# Antibody Fv variants against NADH dehydrogenase subunit E

The target was NADH dehydrogenase subunit E from Roseobacteraceae: MKRMMAAASAGLVLTLGACIAPPEGVNPEDVQEYKLAAASIGCEMATEADFQPVELQAGLTREQSTGITSYLLSKGEAERLPGGGVKLTTGACS

The starting Fv, numbered sequentially along each chain, was: VH: QITLKESGPTLVKPTQTLTLTCTFSGFPRLHERMAMSWIRQPPGKALEWLASIDYKDEKYYNPSLKSRLTVTKDTSKNQVVLTMTNMDPVDTATYYCARLTRNIPTHWGQGTLVTVSS VL: DIQMTQSPSSLSTSVGDRVTITCRASQDIDDDLAWYQQKPGKAPKLLIYDADKLFSGVASRFSGSGSGTDFTFTISSLQPEDVATYFCQQTEEYPLTFGQGTKLEIK

Computed backbone of the complex, before any changes:
Amino acid sequence: MKRMMAAASAGLVLTLGACIAPPEGVNPEDVQEYKLAAASIGCEMATEADFQPVELQAGLTREQSTGITSYLLSKGEAERLPGGGVKLTTGACS
Amino acid sequence: QITLKESGPTLVKPTQTLTLTCTFSGFPRLHERMAMSWIRQPPGKALEWLASIDYKDEKYYNPSLKSRLTVTKDTSKNQVVLTMTNMDPVDTATYYCARLTRNIPTHWGQGTLVTVSS
Amino acid sequence: DIQMTQSPSSLSTSVGDRVTITCRASQDIDDDLAWYQQKPGKAPKLLIYDADKLFSGVASRFSGSGSGTDFTFTISSLQPEDVATYFCQQTEEYPLTFGQGTKLEIK
């Protein structure tokens, strides 16, 4: 709630929607755990095999993991990798 | 960085009560699907799970030891505490704190050796 | 309670060899099995979970397979740093139980 609402730029956030709000069933602690787990593997999740241990460490379902990935991408805190996957660019990964 | 550290006495006399504290940091708190556990290992022997406490303070104990064990959690101090009564020389072991997801210990403390002798 | 029987109890082999360790559960545990490496004086390190999934930072020479009651852990090409004791653990239910371990040495 706070991150999503506070971080939203009024015009852009209101018109885009899909990647602006935090995922349903995800709280700020879940996002923080995701970032910690991603940092522990070098910040890049190129394949499903990279996401699996991140999800295990953070206690997340695949749905929650996918939602957090999309959320971080929309906030500019992650970027797409060539060939798929993501790299986090914030916190310990900056 | 996630860290777990066990603290408490390293020498205990038979019949005494052992109290061990696990102090954890680097994560905001236990959340859904996570638990903290105590696991011990006698020198040269297999690991033995002792107790777990989950995010809701539900407690789980090894049935063979449950009358001797109490686990509690103080989230304001980032601590999990194990109490084990009536210590005996066979309880000499390294005691580990661990954080579990889906019953899988993904993070372990360094462990603390507790020796029980006269 | 689910008992985990691990074999062999010790193994001595050469660098570059394929290593195989087995673990048997006393009842069906689906794929709820983990493998750990433990070096002297250190805590266990998780290698494999859900029978065949590699944990973070684990070298690809480590692998696991199996389901139900029979599980196998493999090191495809043994390296000097792999000298350790290896344990299986069932993650199906409490009480959590571990195999007694396999001590791996290099000749």
């Amino acid at each position: 709630m706070k991150r999503m609402m506070a971080a939203a730029s009024a015009g852009l956030v209101l018109t885009l929607g899909a990647c602006i709000a935090p995922p349903e069933g995800v709280n700020p602690e879940d996002v923080q755990e995701y970032k910690l787990a991603a940092a522990s593997i070098g910040c890049e999740m190129a394949t499903e095999a990279d996401f699996q241990p991140v999800e295990l460490q953070a206690g997340l379902t695949r749905e929650q993991s996918t939602g957090i990935t999309s959320y971080l991408l929309s906030k500019g805190e992650a970027e797409r990798l060539p060939g798929g996957g993501v790299k986090l660019t914030t916190g310990a990964c900056s | 960085q996630i860290t777990l550290k066990e603290s408490g006495p390293t020498l205990v006399k038979p019949t005494q009560t052992l109290t061990l504290t696990c102090t954890f940091s680097g994560f905001p708190r236990l959340h859904e699907r996570m638990a903290m556990s105590w696991i011990r290992q006698p020198p040269g022997k297999a690991l033995e799970w002792l107790a777990s406490i989950d995010y809701k303070d539900e407690k789980y104990y090894n049935p063979s030891l449950k009358s001797r064990l109490t686990v509690t959690k103080d989230t304001s101090k980032n601590q999990v505490v194990l109490t084990m009564t009536n210590m005996d020389p066979v309880d000499t072991a390294t005691y580990y704190c661990a954080r579990l997801t889906r019953n899988i210990p993904t993070h372990w403390g360094q462990g603390t050796l507790v020796t029980v002798s006269s | 309670d689910i008992q985990m029987t691990q074999s062999p109890s010790s193994l001595s082999t050469s660098v570059g060899d394929r290593v195989t360790i087995t673990c048997r559960a006393s009842q069906d545990i689906d794929d709820d099995l983990a493998w750990y490496q433990q070096k002297p004086g250190k805590a266990p390190k998780l290698l494999i979970y859900d029978a065949d999934k590699l944990f973070s930072g684990v070298a690809s020479r480590f692998s696991g397979s199996g389901s139900g009651t029979d599980f196998t852990f493999t090191i495809s090409s043994l390296q000097p740093e792999d000298v350790a004791t290896y344990f299986c653990q069932q993650t199906e239910e409490y009480p959590l139980t571990f195999g007694q371990g396999t001590k791996l040495e290099i000749k």

All structures and outcomes here were computed by a model, and none was measured.

## Heavy T101V

The first mutant put valine at heavy T101, a CDR-H3 residue that lay against target L56 and hydrogen-bonded to its backbone. Predicted binding was greatly reduced from the starting baseline. The model could not place the Fv reliably. Valine has threonine's shape without its hydroxyl, so the lost hydrogen bond was the likely cause.

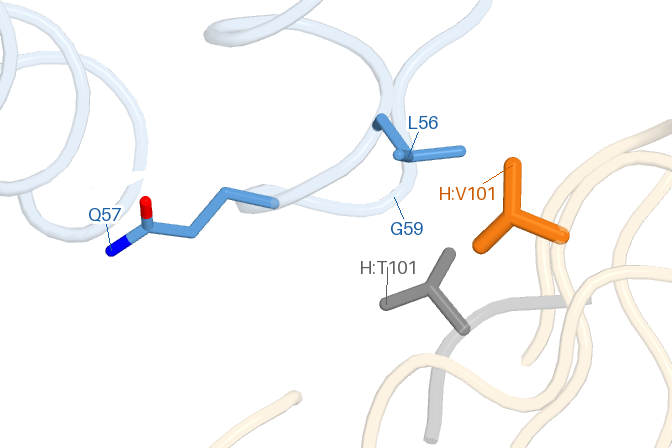
Heavy T101V, with the old side chain gray, the new one orange, and target L56, Q57 and G59 blue. The close-ups each come from a single predicted structure, whose polar contacts are dashed; some don't hold up in repeat predictions, and the text doesn't count them.

## Heavy H31F

Phenylalanine replaced heavy H31 in CDR-H1, which hydrogen-bonded to target D30 and the A58 backbone and touched G59. The predicted effect was strongly negative. No dependable complex emerged, probably because the new ring could not supply either hydrogen bond.

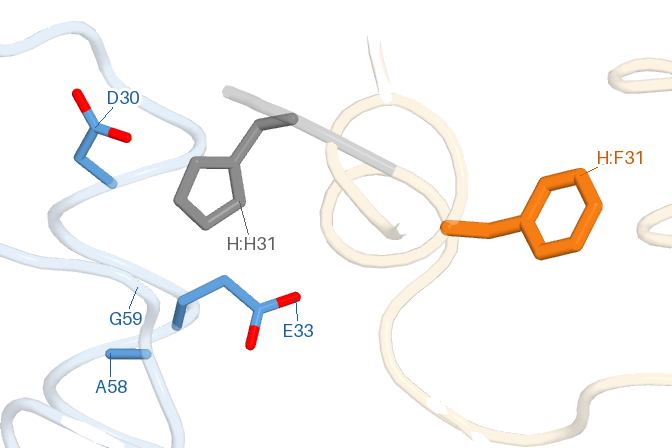
Heavy H31F laid onto the baseline pose, with target D30, E33, A58 and G59.

## Heavy R33T/R99H

This mutant exchanged two arginines. Heavy R33 in CDR-H1 only grazed target G59, T61 and Q64, while heavy R99 in CDR-H3 formed a salt bridge with target E33 and hydrogen-bonded to the Q57 backbone. The pair was computed to be highly unfavorable, and the pose became uncertain. Losing the salt bridge was a plausible cause, though the edits were not separated.

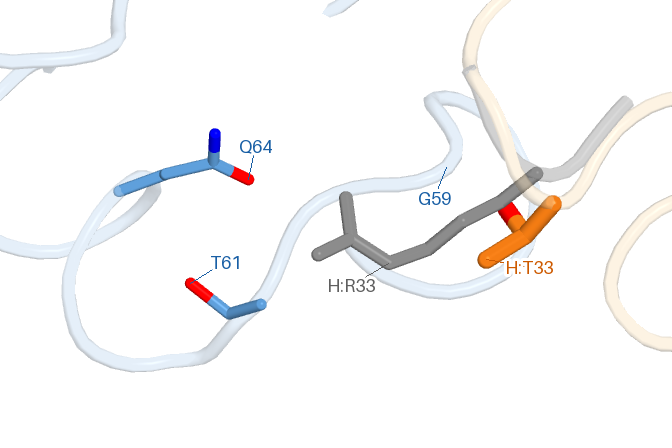
Heavy R33T laid onto the baseline pose, with target G59, T61 and Q64.

## Heavy M34Q

Heavy M34 in CDR-H1, which rested on target A58, became glutamine. Predicted binding improved, and this mutant became the baseline. The glutamine lay against target G59, heavy R29 gained a hydrogen bond to the target G25 backbone, and light S56 touched and hydrogen-bonded to target S40. An amide may have suited the exposed backbone at this helix end better than methionine did.

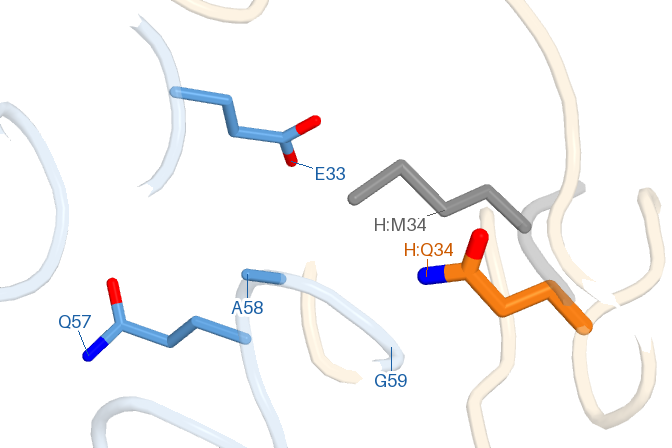
Heavy M34Q with target E33, Q57, A58 and G59.

## Heavy Q34T / light K53Y

Threonine replaced heavy Q34, which touched target G59, and tyrosine replaced light K53 in CDR-L2, which touched target Q52. By the model, the mutant was far less likely to bind. It had no reliable pose, so the shorter threonine, the bulkier tyrosine or both could have been responsible.

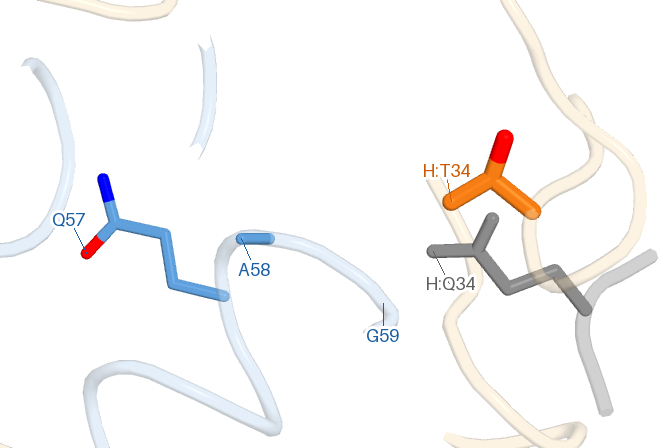
Heavy Q34T with target Q57, A58 and G59.

## Light D50T

Light D50 in CDR-L2, which had no consistent contact with the target, was changed to threonine. The predicted effect was negative. Threonine made no lasting contact either, and heavy I104 came away from target L56. These contacts did not clearly explain the result.

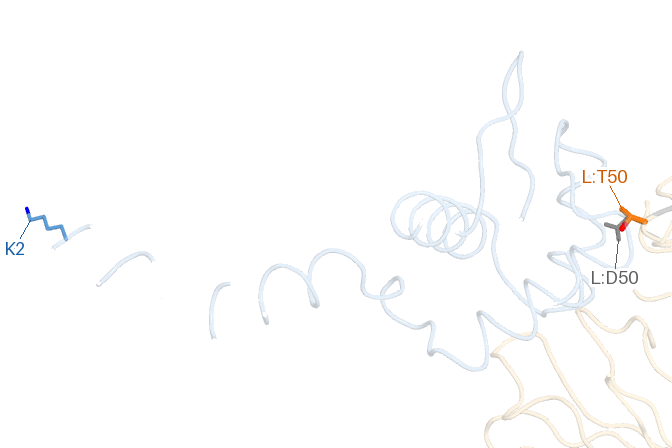
Light D50T with target K2.

## Heavy T106V

Valine was substituted for heavy T106, a CDR-H3 residue that leaned on target L56. This mutant was expected to be a much stronger binder and became the baseline, with heavy M34Q retained. The valine touched both target L56 and Q57, and heavy H31 reached target L60, although heavy I104 lost target L56. This threonine had made no hydrogen bond to the target, so trading its hydroxyl for a methyl probably improved nonpolar packing at little cost.

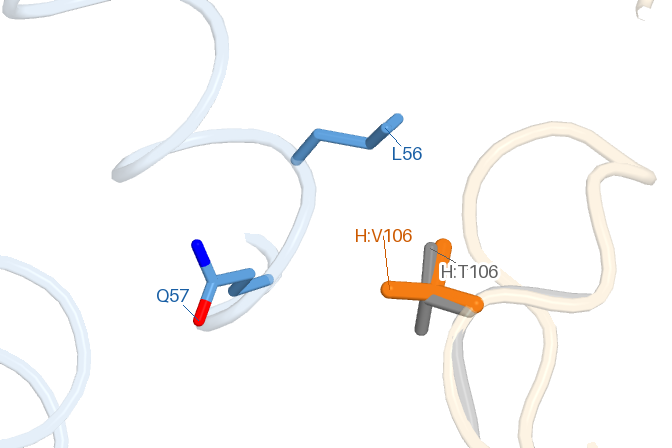
Heavy T106V with target L56 and Q57.

## Heavy R29L/R99Y

Leucine replaced heavy R29 in CDR-H1, which now formed a salt bridge with target D30 and hydrogen-bonded to the G25 backbone. Tyrosine replaced heavy R99, the partner of target E33 and Q57. Predicted binding fell sharply, and the model found no convincing arrangement. Removing two positive charges that faced an acidic helix was the likely reason.

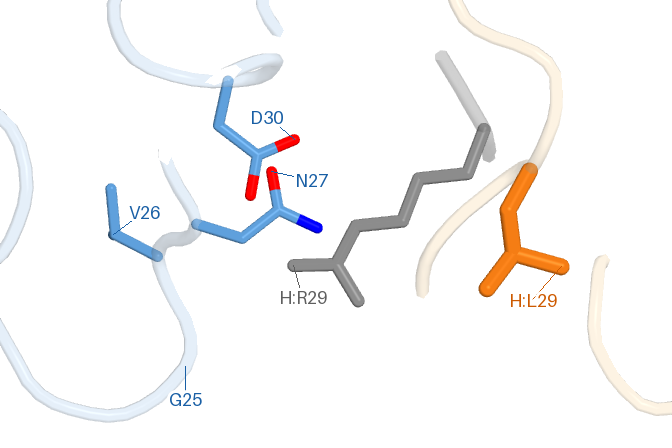
Heavy R29L laid onto the baseline pose, with target G25, V26, N27 and D30.

## Heavy H31N/T101V

Heavy H31, which hydrogen-bonded to target D30 and touched G59 and L60, became asparagine. Heavy T101, bonded to the target L56 backbone, became valine. Together the edits were computed to be unfavorable. The asparagine hydrogen-bonded to the backbone of target A58 and G59, while the valine still touched target L56 but lost the hydrogen bond. That loss was the likelier cause, since heavy T101V alone had been unfavorable.

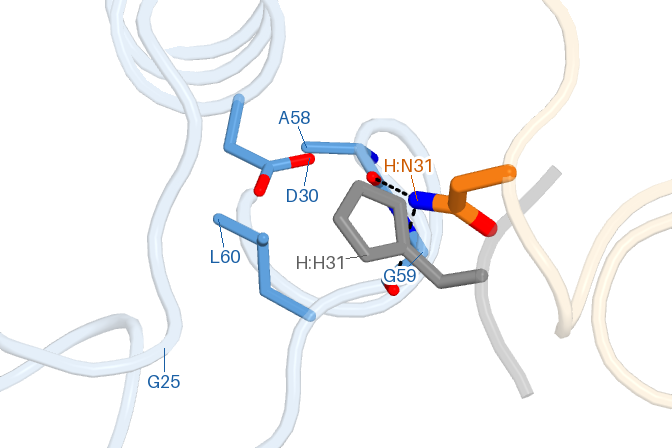
Heavy H31N with target G25, D30, A58, G59 and L60.

## Heavy P28T/R99F

Threonine replaced heavy P28 in CDR-H1, which sat against target E29, D30 and E33, and phenylalanine replaced heavy R99, which held target E33 and Q57. The result was expected to be a much weaker binder. Its placement was unresolved. Phenylalanine could make neither of the arginine's polar contacts, and removing the proline may also have loosened the loop.

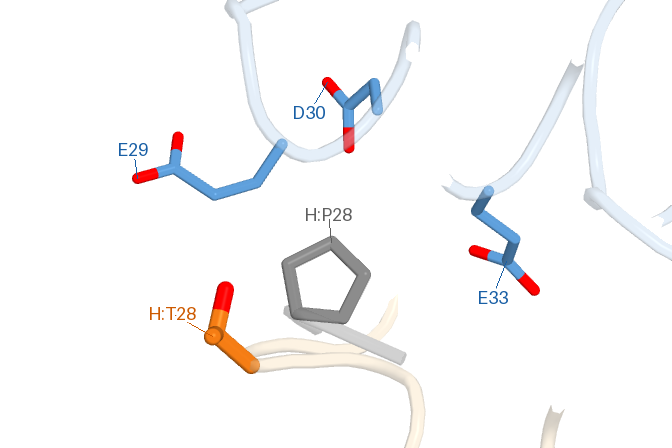
Heavy P28T laid onto the baseline pose, with target E29, D30 and E33.

## Light Y49R

Light Y49, a framework residue lying across target Q52 and L56, was changed to arginine. The edit had a large negative predicted effect and left no trustworthy pose. A flexible, charged side chain was probably a poor substitute for a flat ring against leucine.

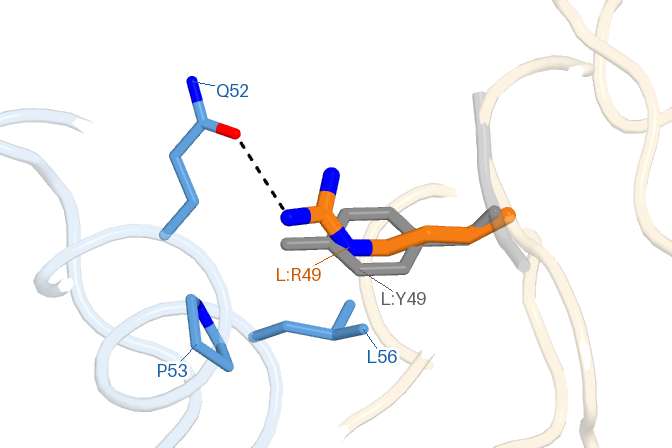
Light Y49R with target Q52, P53 and L56.

## Heavy F27H / light S56T

Histidine replaced heavy F27 in CDR-H1, which only brushed target E33. Threonine replaced light S56 in CDR-L2, which hydrogen-bonded to target S40 and Q57. The model rated this mutant far less likely to bind. The histidine touched target D30, and the threonine kept the target Q57 bond but left S40 for I41 and P53. Heavy I2, heavy V106 and light Y49 lost target L36, Q57 and Q52, respectively, suggesting a shifted fit that could not be assigned to either edit.

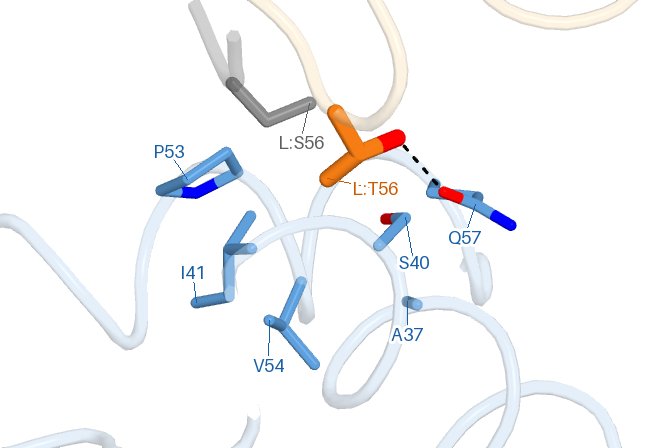
Light S56T with target A37, S40, I41, P53, V54 and Q57.

## Heavy R99D

Aspartate took the place of heavy R99, which paired with target E33 and the Q57 backbone. Predicted binding was severely reduced, with no settled pose. The short acidic side chain would be expected to repel target E33. Every replacement of this arginine had removed its full positive charge, consistent with a need for the salt bridge.

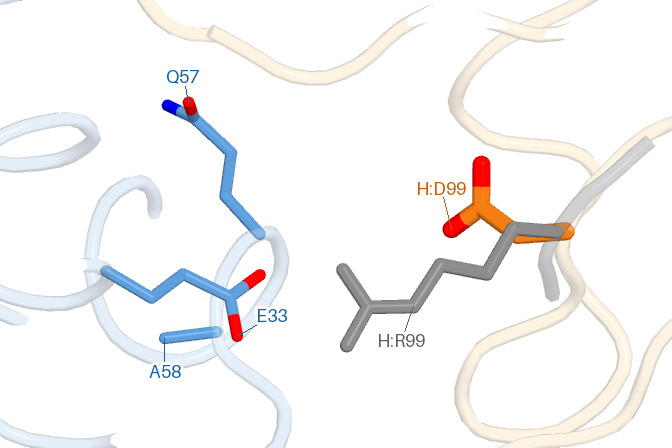
Heavy R99D laid onto the baseline pose, with target E33, Q57 and A58.

## Heavy Q34R

Heavy Q34, in contact with target G59, became arginine. The edit was computed to be very unfavorable. The arginine touched target A58 and hydrogen-bonded to the Q57 backbone, but heavy R29 lost its bonds to target G25 and D30, and heavy I2 left target L36. The longer side chain may have displaced CDR-H1.

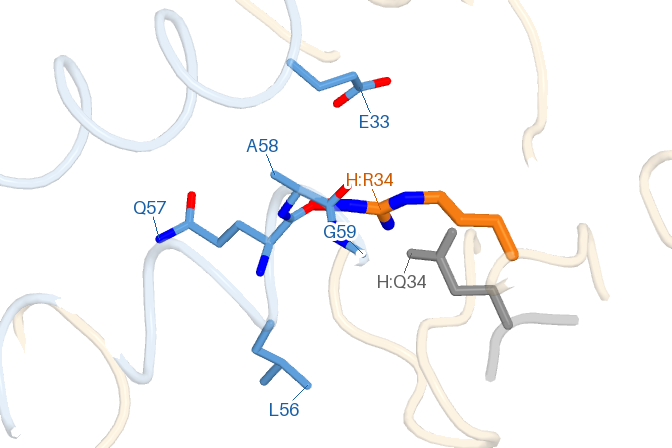
Heavy Q34R with target E33, L56, Q57, A58 and G59.

## Heavy T101L

Leucine was tried at heavy T101, which touched target L56 and bonded to its backbone. The predicted effect was strongly negative, and the Fv could not be positioned with confidence. Like valine, leucine lacked the hydroxyl, and its extra bulk may have crowded the site.

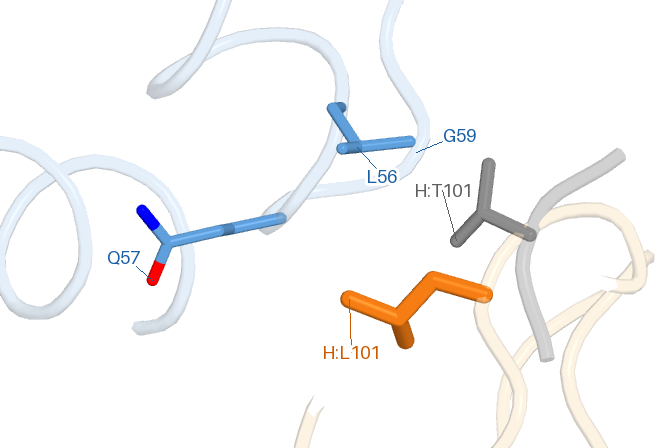
Heavy T101L with target L56, Q57 and G59.

## Heavy R33G

This edit removed the side chain of heavy R33, which only skimmed target L60 and T61. Predicted binding was essentially unchanged, and the baseline kept its arginine. Glycine made no persistent contact. The arginine apparently contributed little, which pointed to heavy R99H as the costly half of the earlier heavy R33T/R99H pair.

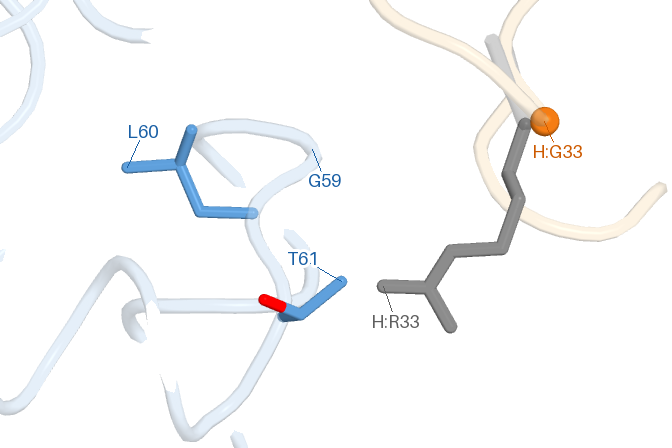
Heavy R33G with target G59, L60 and T61.

## Heavy H107Y

Tyrosine replaced heavy H107, a CDR-H3 residue resting on target Q57. The mutant was expected to be a far weaker binder. The tyrosine kept that contact and added a hydrogen bond to the same residue, so the contacts did not account for the decline.

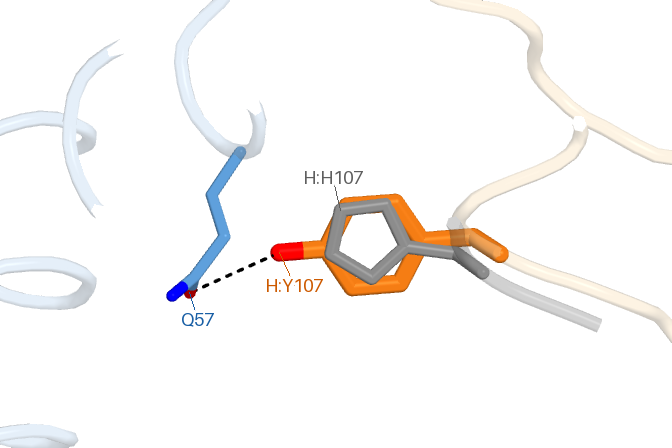
Heavy H107Y with target Q57.

## Heavy H31N / light F55G

Asparagine replaced heavy H31, which contacted target D30, G59 and L60, and glycine replaced light F55 in CDR-L2, which covered target P53, L56 and Q57. Predicted binding improved, and both edits were kept. The asparagine hydrogen-bonded to the backbone of target A58 and G59, while the glycine scarcely reached target P53. Heavy I2 moved from target L36 to Q57, which heavy V106 no longer touched. Heavy P28 gained target Q32, and heavy R29 traded its target G25 bond for contact with E29. The backbone bonds, the room left by the ring or both may have helped, but neither edit was tested alone.

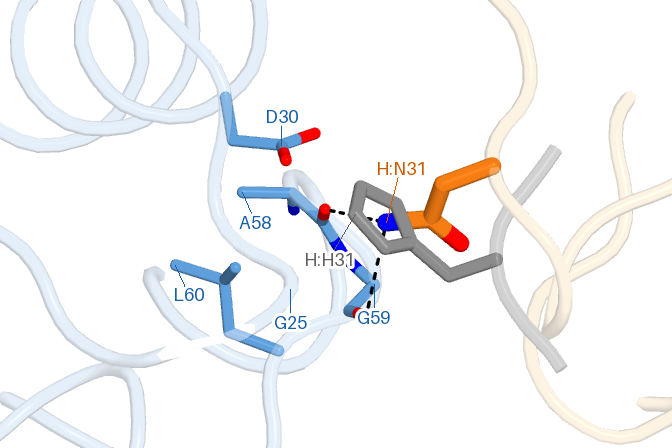
Heavy H31N with target G25, D30, A58, G59 and L60.

## Heavy H31N/M34Q/T106V / light F55G

The best design combined these four edits. It had a confidently modelled interface and was predicted to be far more likely to bind than the start.

Its sequence was: VH: QITLKESGPTLVKPTQTLTLTCTFSGFPRLNERQAMSWIRQPPGKALEWLASIDYKDEKYYNPSLKSRLTVTKDTSKNQVVLTMTNMDPVDTATYYCARLTRNIPVHWGQGTLVTVSS VL: DIQMTQSPSSLSTSVGDRVTITCRASQDIDDDLAWYQQKPGKAPKLLIYDADKLGSGVASRFSGSGSGTDFTFTISSLQPEDVATYFCQQTEEYPLTFGQGTKLEIK

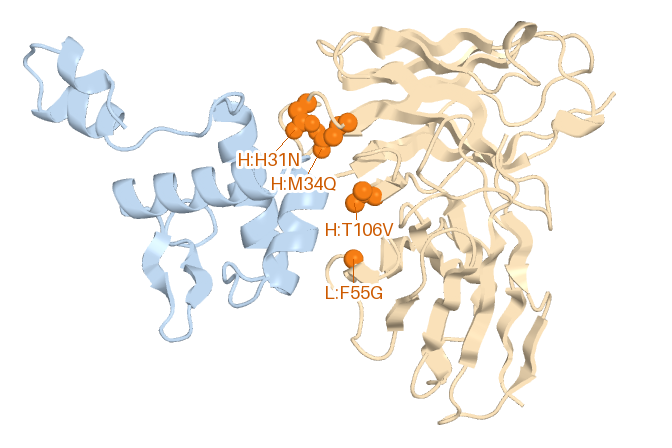
The final complex, with the target pale blue, the binder pale orange and the side chains that differ from the start as orange spheres.

The predictions favored positive charge facing the target's acidic helix, above all heavy R99 against target E33. Heavy R29 paired with target D30 and heavy P28 lay on the same helix, though neither was edited alone.

Along the backbone of target L56 to G59, they favored neutral hydrogen-bonding side chains: threonine at heavy 101, glutamine at heavy 34, and histidine or asparagine at heavy 31. The side chain of target L56 was best matched by nonpolar surface from heavy V106 and light Y49, and target Q57 by histidine at heavy 107. Heavy R33 appeared dispensable, as did the light F55 ring when heavy N31 was present.

By the model, the edits to avoid were loss of the charge at heavy 99, nonpolar residues at heavy 31 or 101, arginine at heavy 34 or light 49, and tyrosine at heavy 107.